# A nanobody interface on a RelE/ParE family toxin

The target is a RelE/ParE family toxin from a type II toxin-antitoxin system in Bacteroidota. Its site is a helical face of mixed hydrophobic and charged residues, bordered by strands.

Target sequence: MKSGFNIIWSDEAKNNLLCIIDYFETNWNEKGLRNFFEKFEKTLQLISQNPQIFRLTNKRKNVRKCVFSKQTSIYYKFENNKVYLITLFDNRQNPKRLKILKVK

Starting nanobody: QVQLQESGGGLVQAGGSLRLSCAASGRTFRIRNMAWFRQTPGKEREFVAAIGRRFGFTLYADSVKGRLTISRGNAKNTVSLQMNVLKPDDTAVYYCAATAKDDGDYYVYWGQGTQVTVSS

Modelled complex:
């Protein structure tokens, strides 16, 4: 049986996804957003099945970087059959900052 | 400044249906996209569906395509999730989320969640 690593989303990564959806809807069309999302899901599946496939970054120990698009890179690490999604873009290269007002 | 309240959760048998609703209050004119996430015990929240404000785009996770339908009220302040052909794997707390833009920054607001339990 093929088993992949469980994907664990950080709060930052969850909020990044929502902001990316906003960005595409505001600045792109429906087909572009759907294509981005389909590729994104397939890339997460690839990482889940082969977490070592993308190169280590020099920014943080054991963190790997998948350059997904000009504006989006997937930063993750993995251990103990889990993949931890840290953030979905690099603020130093093309910073789009998400300020989170968490209201409960 | 935006408050979200989910409703419609409950217990249902496999193969059944539920309709979740989420209402936004407060400074709702700033709301852009709305979405549903869900969380099972011991796991992180996972994306379920999103609906856009401008074009009404809908996006679905592969695991729910064809079974769950997101829709948005005419005033853009409510979102619903019609859940059909439910499976035990759909058991989770379902969270509503909304994005807003203020002073050039994007903000994300979360509701408190509503429990959906699907028995076999």
């Amino acid at each position: 049986m093929k088993s992949g690593f469980n994907i664990i989303w950080s709060d930052e990564a969850k909020n990044n996804l929502l902001c990316i959806i906003d960005y595409f809807e505001t600045n792109w069309n429906e087909k572009g957003l759907r294509n981005f999302f389909e590729k994104f899901e397939k890339t997460l599946q690839l990482i889940s099945q082969n977490p070592q496939i993308f190169r280590l970054t020099n920014k943080r120990k054991n963190v790997r970087k998948c350059v997904f698009s000009k504006q989006t890179s997937i930063y993750y690490k993995f251990e103990n059959n889990k993949v931890y999604l840290i953030t979905l873009f690099d603020n130093r290269q093309n910073p789009k900052r998400l300020k989170i007002l968490k209201v409960k | 400044q935006v408050q979200l309240q989910e409703s419609g959760g409950g217990l249902v048998q496999a193969g059944g249906s539920l309709r979740l609703s989420c209402a936004a209050s407060g400074r709702t004119f700033r709301i852009r996209n709305m979405a549903w996430f869900r969380q099972t015990p011991g796991k992180e929240r996972e994306f379920v569906a999103a609906i856009g404000r401008r074009f009404g785009f809908t996006l679905y996770a592969d695991s729910v395509k064809g079974r769950l339908t997101i829709s948005r009220g005419n005033a853009k302040n409510t979102v619903s999730l019609q859940m059909n052909v439910l499976k035990p794997d759909d058991t989770a707390v379902y969270y509503c989320a909304a994005t807003a833009k203020d002073d050039g920054d994007y903000y994300v607001y979360w509701g408190q969640g509503t429990q959906v339990t699907v028995s076999s």

Numbering is sequential along each chain, rather than by an antibody scheme. All structures and outcomes here are computed predictions, not laboratory measurements. Each step modifies the template, meaning the best design so far, and is compared with it.

## CDR1 and CDR2 along the helices

The first step, lysine in place of Phe57 and valine in place of Leu59, is inferior by the score. The original side chains rest on target Leu33 and Phe37, respectively, and the variant has no reliable pose. Adding charge and removing bulk may both weaken this hydrophobic patch.

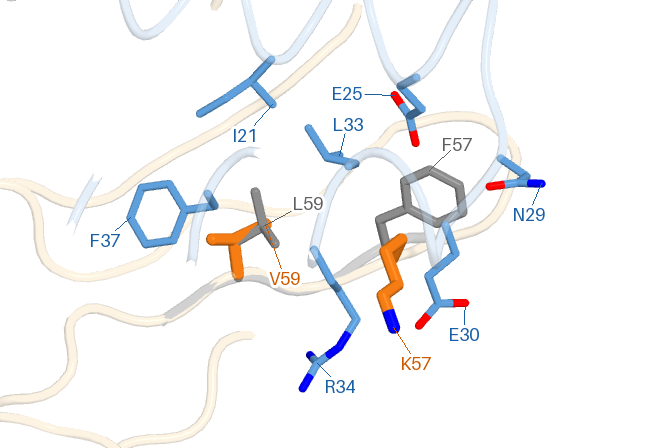
Lys57 and Val59 overlaid on the template pose near target Leu33 and Phe37, with old side chains gray, new ones orange and target residues blue. Only one of the repeated predictions is pictured each time, with dashes for its possible hydrogen bonds; some don't hold up in repeat predictions, and the text doesn't count them.

Arginine in place of Gly52, with isoleucine in place of Leu59, is disfavored by the calculation. Gly52 only grazes target Glu25 and may leave no room for arginine, while isoleucine could fit target Phe37 differently. The pose is too uncertain to tell.

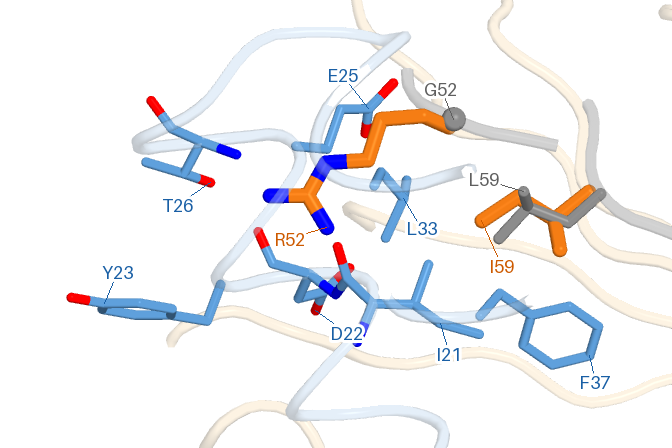
Arg52 and Ile59 overlaid on the template pose near target Glu25 and Phe37.

Tyrosine in place of Asn33 and leucine in place of Gly52 are together expected to hurt. Asn33 already lies against target Ile21 and Asp22, so crowding is plausible, but no dependable complex emerges.

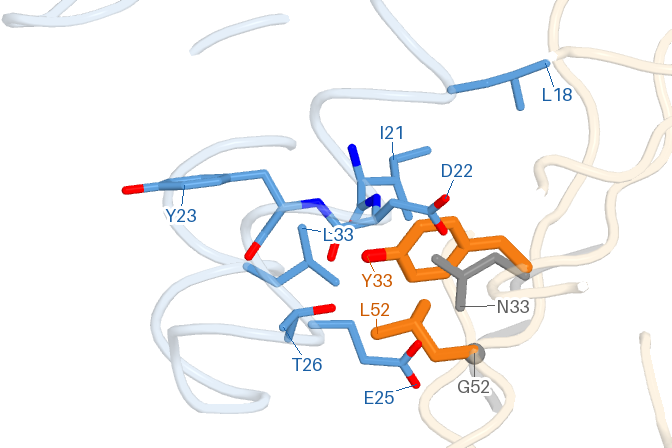
Tyr33 and Leu52 overlaid on the template pose near target Ile21, Asp22 and Glu25.

## CDR3 and the neighboring loops

Serine in place of Gly104 leaves the score about level. Neither residue keeps a steady contact with the target, and the glycine stays.

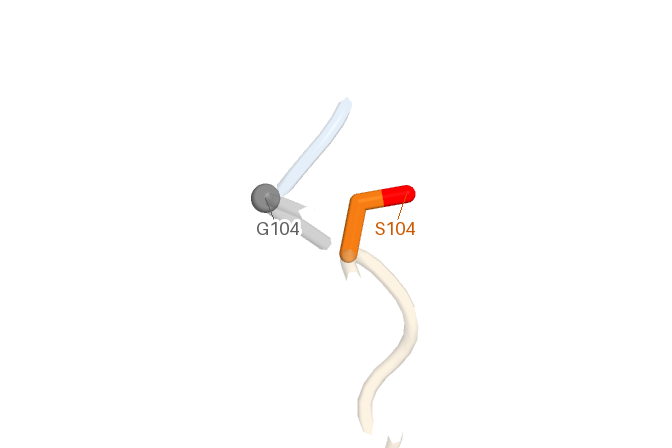
Ser104, with no target residue close enough to draw.

Glycine in place of Tyr107 is also neutral in the calculation. Neither makes lasting contact. Binder Trp110 meets target Lys14, but binder Arg45 brings a like charge near that lysine, perhaps offsetting the gain.

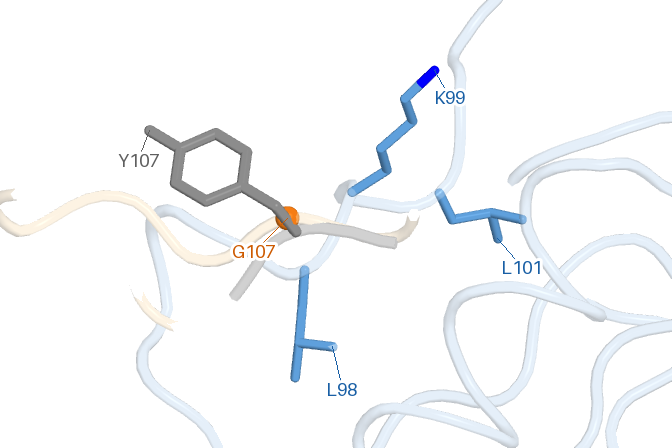
Gly107 near target Leu98, Lys99 and Leu101.

The calculation disfavors lysine in place of Asn33 combined with phenylalanine in place of Val108. The valine sits on target Asn15 and Leu18. Both replacements enlarge residues already in contact, which may explain why the pose becomes unreliable.

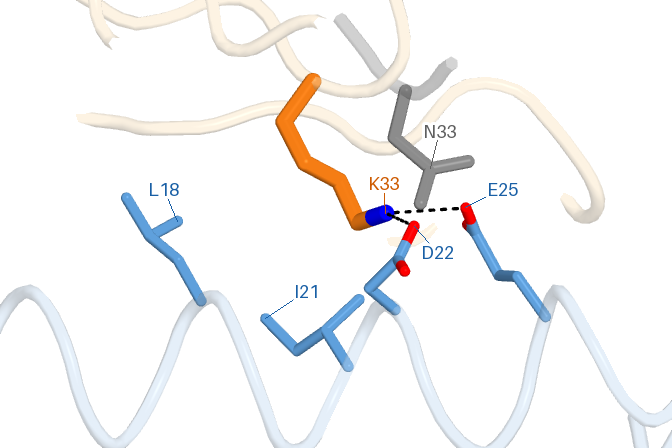
Lys33 near target Leu18, Ile21 and Asp22.

Lysine in place of Arg54, with glutamate in place of Tyr107, is expected to make little difference. Lys54 retains the packing and backbone hydrogen bond with target Glu25 but loses the bond to the target's Thr26 backbone. Position 107 stays out of steady contact. The template is still the starting design.

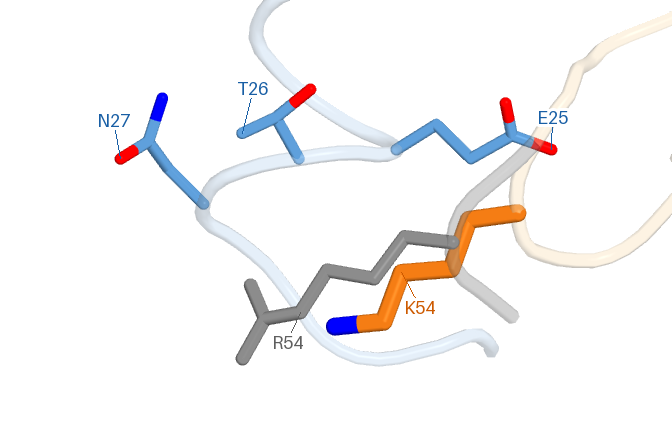
Lys54 near target Glu25 and Thr26.

## The surface around target Ile21 and Glu25

Alanine in place of Asn33 is superior by the score and enters the template. Packing on target Ile21 and Asp22 gives way to a light touch on Leu18 and Ile21. Binder Gly56 gains a backbone hydrogen bond to target Glu25, and binder Tyr109 reaches target Lys104. A small nonpolar group may let the surrounding loops settle better.

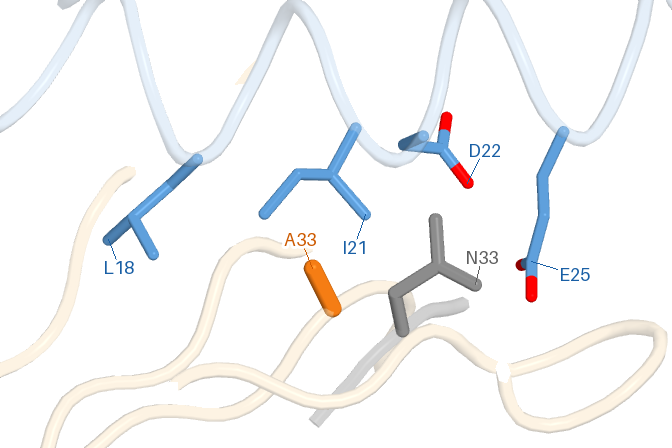
Ala33 near target Leu18, Ile21 and Asp22.

Leucine in place of Phe57, together with serine in place of Thr99, is favored by the calculation, and both carry forward. Leu57 gives up target Glu25 but still covers Leu33, Arg34 and Phe37. Ser99 keeps the packing on target Leu18 and adds a hydrogen bond to its backbone.

Elsewhere, several hydrogen bonds disappear, while binder Phe47 and Leu59 gain packing on target Trp9 and Phe40, respectively. A better hydrophobic fit may be responsible, though neither substitution can be credited alone.

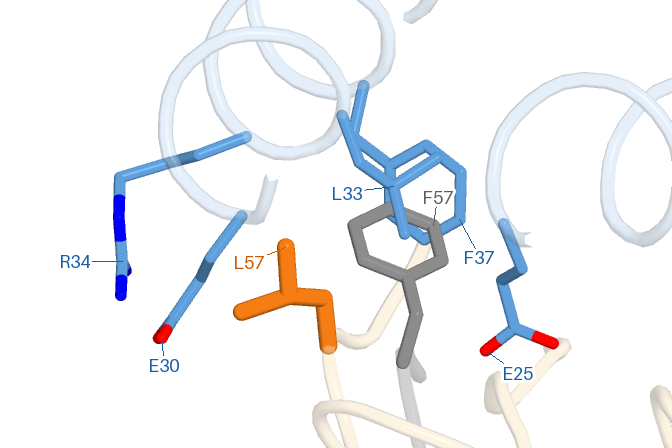
Leu57 near target Leu33, Arg34 and Phe37.

Alanine in place of Gly52 is expected to help and joins the template. Where glycine skims target Ile21 and Glu25, alanine packs on Glu25. Binder Arg54 gains contact with target Trp28, and binder Phe55 with target Phe24. The methyl group probably fills a small gap, outweighing lost polar contacts such as the salt bridge from binder Arg32 to target Asp22.

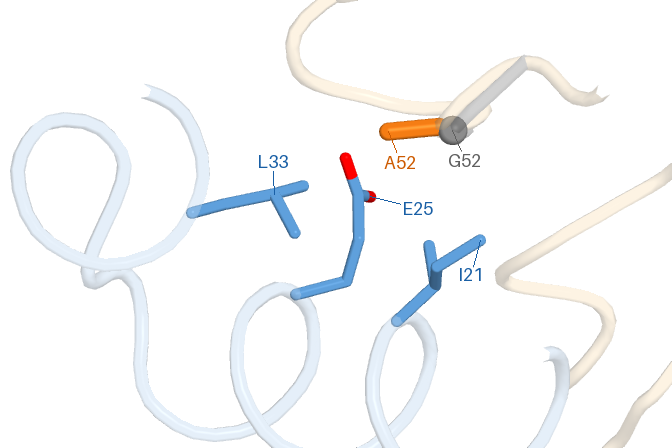
Ala52 near target Ile21, Glu25 and Leu33.

With leucine in place of Phe55 and arginine in place of Lys101, the design is superior by the score and becomes the template. Leu55 retains target Glu25, Trp28 and Glu30 but releases Phe24, Asn29 and Leu33. Lys101 offered a backbone hydrogen bond to target Asp22, whereas Arg101 forms a salt bridge with it and hydrogen-bonds to target Thr26.

Binder Asp105 also pairs with target Arg97. Arginine's ability to engage two polar partners could explain the gain, but its share is not isolated.

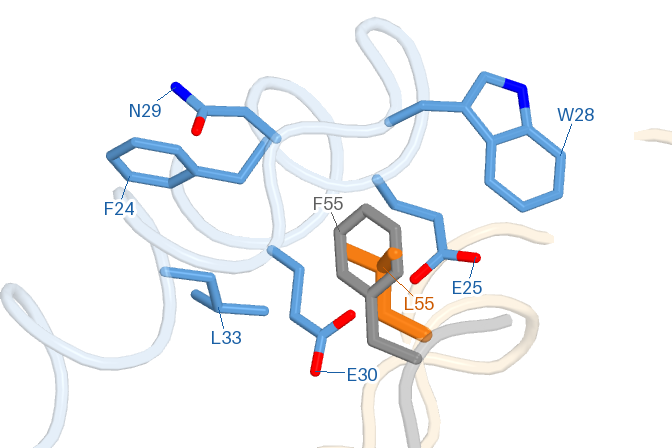
Leu55 near target Glu25, Trp28 and Glu30.

## CDR2 at target Leu33 and Phe37

Serine in place of both Leu57 and Gly104 is strongly disfavored by the calculation. Ser57 keeps target Leu33 and Phe37 but loses Glu30 and Arg34. Ser104 packs on target Arg97, which glycine only brushed, yet binder Ser99 loses its hydrogen bond and packing with target Asp22.

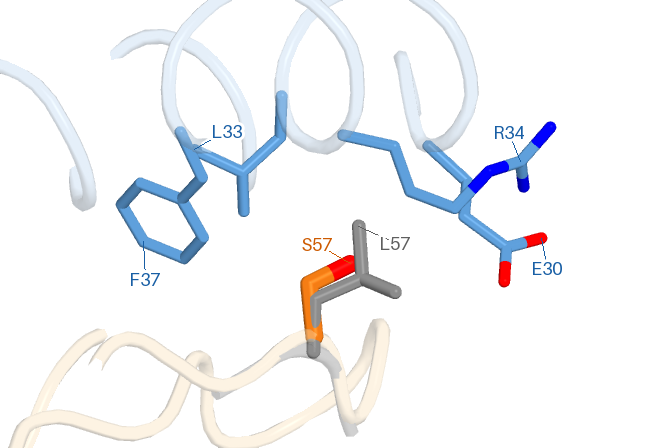
Ser57 near target Glu30, Leu33, Arg34 and Phe37.

Tyrosine in place of Arg54 plus proline in place of Leu57 is far inferior by the score. The original residues span the target from Glu25 and Trp28 to Phe37, and the variant finds no convincing pose. Proline may distort CDR2, although the tyrosine could also contribute.

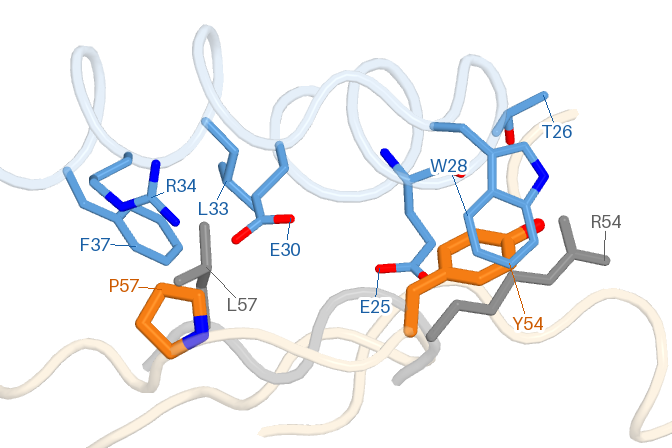
Tyr54 and Pro57 overlaid on the template pose near target Glu25, Trp28 and Leu33.

Serine in place of Leu57, this time alone, is expected to hurt. Contact with target Glu30 and Arg34 again disappears, suggesting that serine is too short and polar for this patch. The penalty is smaller than with Ser104 included, so that once neutral substitution appears costly in this setting.

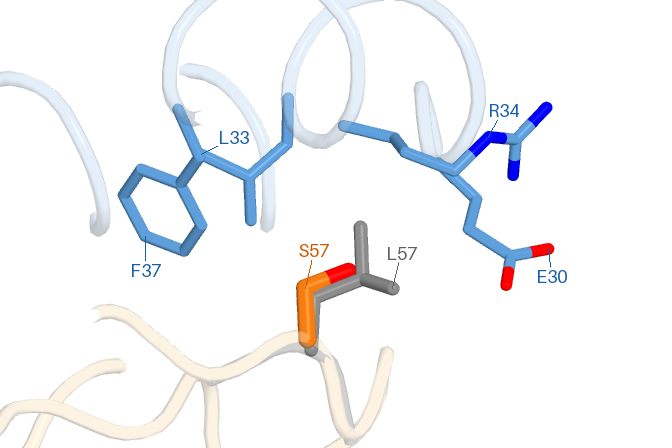
Ser57 beside target Leu33, Arg34 and Phe37.

## Around target Leu18, Asp22 and the C-terminal strand

The calculation disfavors valine in place of Ala100. Both hardly touch target Asp22, but the neighboring binder Arg101 stops packing on it. The branched side chain may disturb the loop.

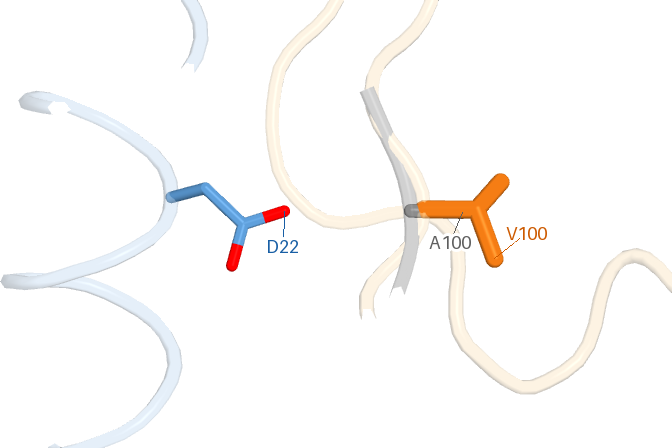
Val100 near target Asp22.

Isoleucine in place of Ser99 is expected to hurt greatly. It packs on target Leu18 and Cys19 but cannot supply serine's hydroxyl bond to Asp22. Binder Asp105 and Tyr106 also lose their bonds to target Arg97, suggesting that a small polar residue here helps position CDR3.

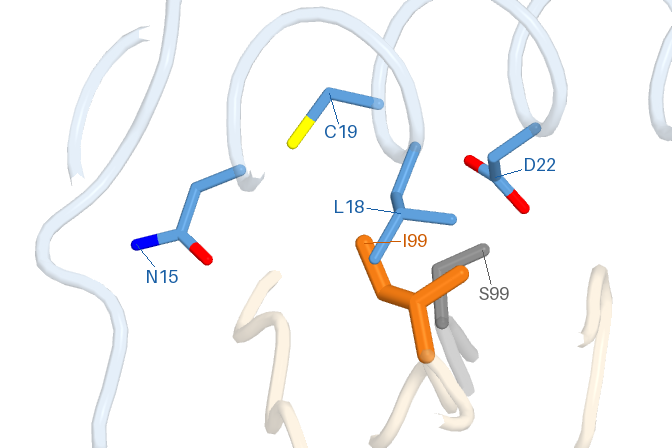
Ile99 near target Leu18, Cys19 and Asp22.

Threonine in place of Ala33, with tyrosine in place of Asp105, is much inferior by the score. Thr33 still meets target Ile21, but Tyr105 loses the salt bridge to target Arg97 and the packing on Lys99. The pose shifts, and binder Ser99 leaves target Asp22. Losing the charge pair is a plausible cause, though threonine's bulk may matter too.

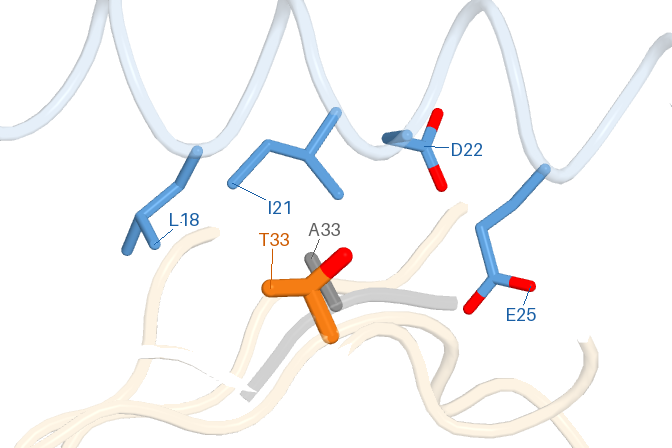
Thr33 near target Leu18, Ile21 and Asp22.

Tyrosine in place of Val108 is disfavored by the calculation. Contact with target Asn15 survives, but the backbone hydrogen bonds with target Lys99 and Leu101 do not. The ring probably pushes CDR3 away from that strand.

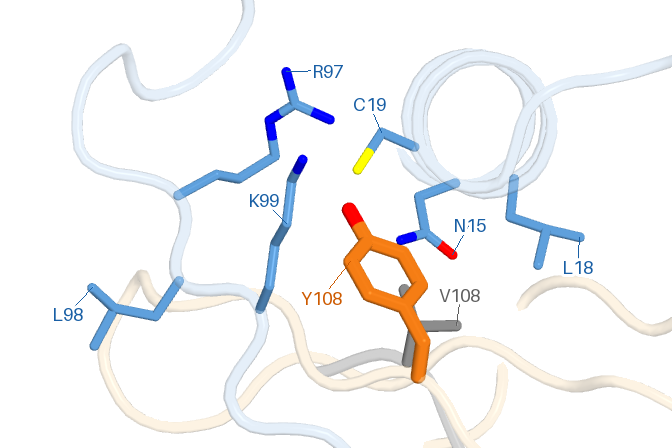
Tyr108 near target Asn15, Leu18 and Lys99.

Valine in place of Ala50 and glutamate in place of Asp103 are jointly expected to hurt. Val50 packs on target Ile21, which alanine only grazed, while either acid at 103 scarcely reaches target Arg97. Binder Leu59 loses target Leu17, and binder Ser99 loses target Asp22, so the added bulk may displace more useful contacts.

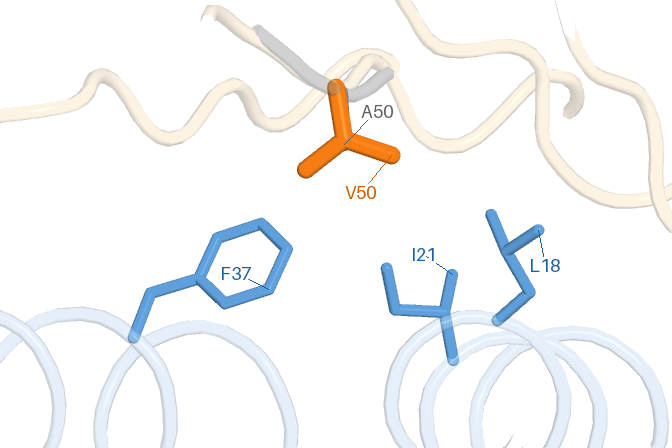
Val50 near target Leu18, Ile21 and Phe37.

## The assembled interface

The best design carries Ala33, Ala52, Leu55, Leu57, Ser99 and Arg101. It is far superior to the start by the score, and its interface is predicted with confidence.

Final nanobody: QVQLQESGGGLVQAGGSLRLSCAASGRTFRIRAMAWFRQTPGKEREFVAAIARRLGLTLYADSVKGRLTISRGNAKNTVSLQMNVLKPDDTAVYYCAASARDDGDYYVYWGQGTQVTVSS

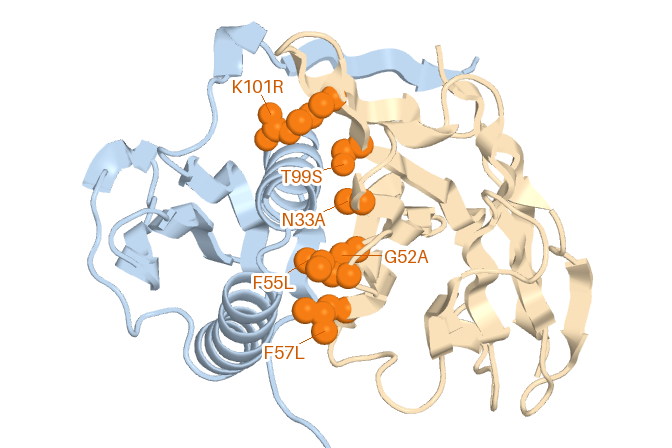
The final complex, with the target pale blue, the binder pale orange and side chains that differ from the start as orange spheres.

On the helical face, the predictions favor hydrophobic coverage of target Leu33 and Phe37 by binder Leu57 and Leu59, with alanines at binder positions 33 and 52 beside target Ile21 and Glu25. Binder residues 54 and 55 hold target Glu25 through backbone hydrogen bonds and pack on Trp28. At target Asp22, the favored partners are a small hydroxyl-bearing residue at binder position 99 and arginine at 101.

In the model, binder Asp105 supplies the negative charge for target Arg97, while binder Tyr106, Val108 and Trp110 pair backbone to backbone with the target's C-terminal stretch. The framework adds aromatic packing on target Trp9 through Phe37 and Phe47, plus salt bridges at the edges.

The predictions argue against serine at binder position 57 and against extra bulk at 99, 100 or 108. Large residues at 33 and 52 also look risky, though they appear only in paired substitutions. An added local contact tends not to pay when it costs the bonds to target Asp22 or the strand pairing.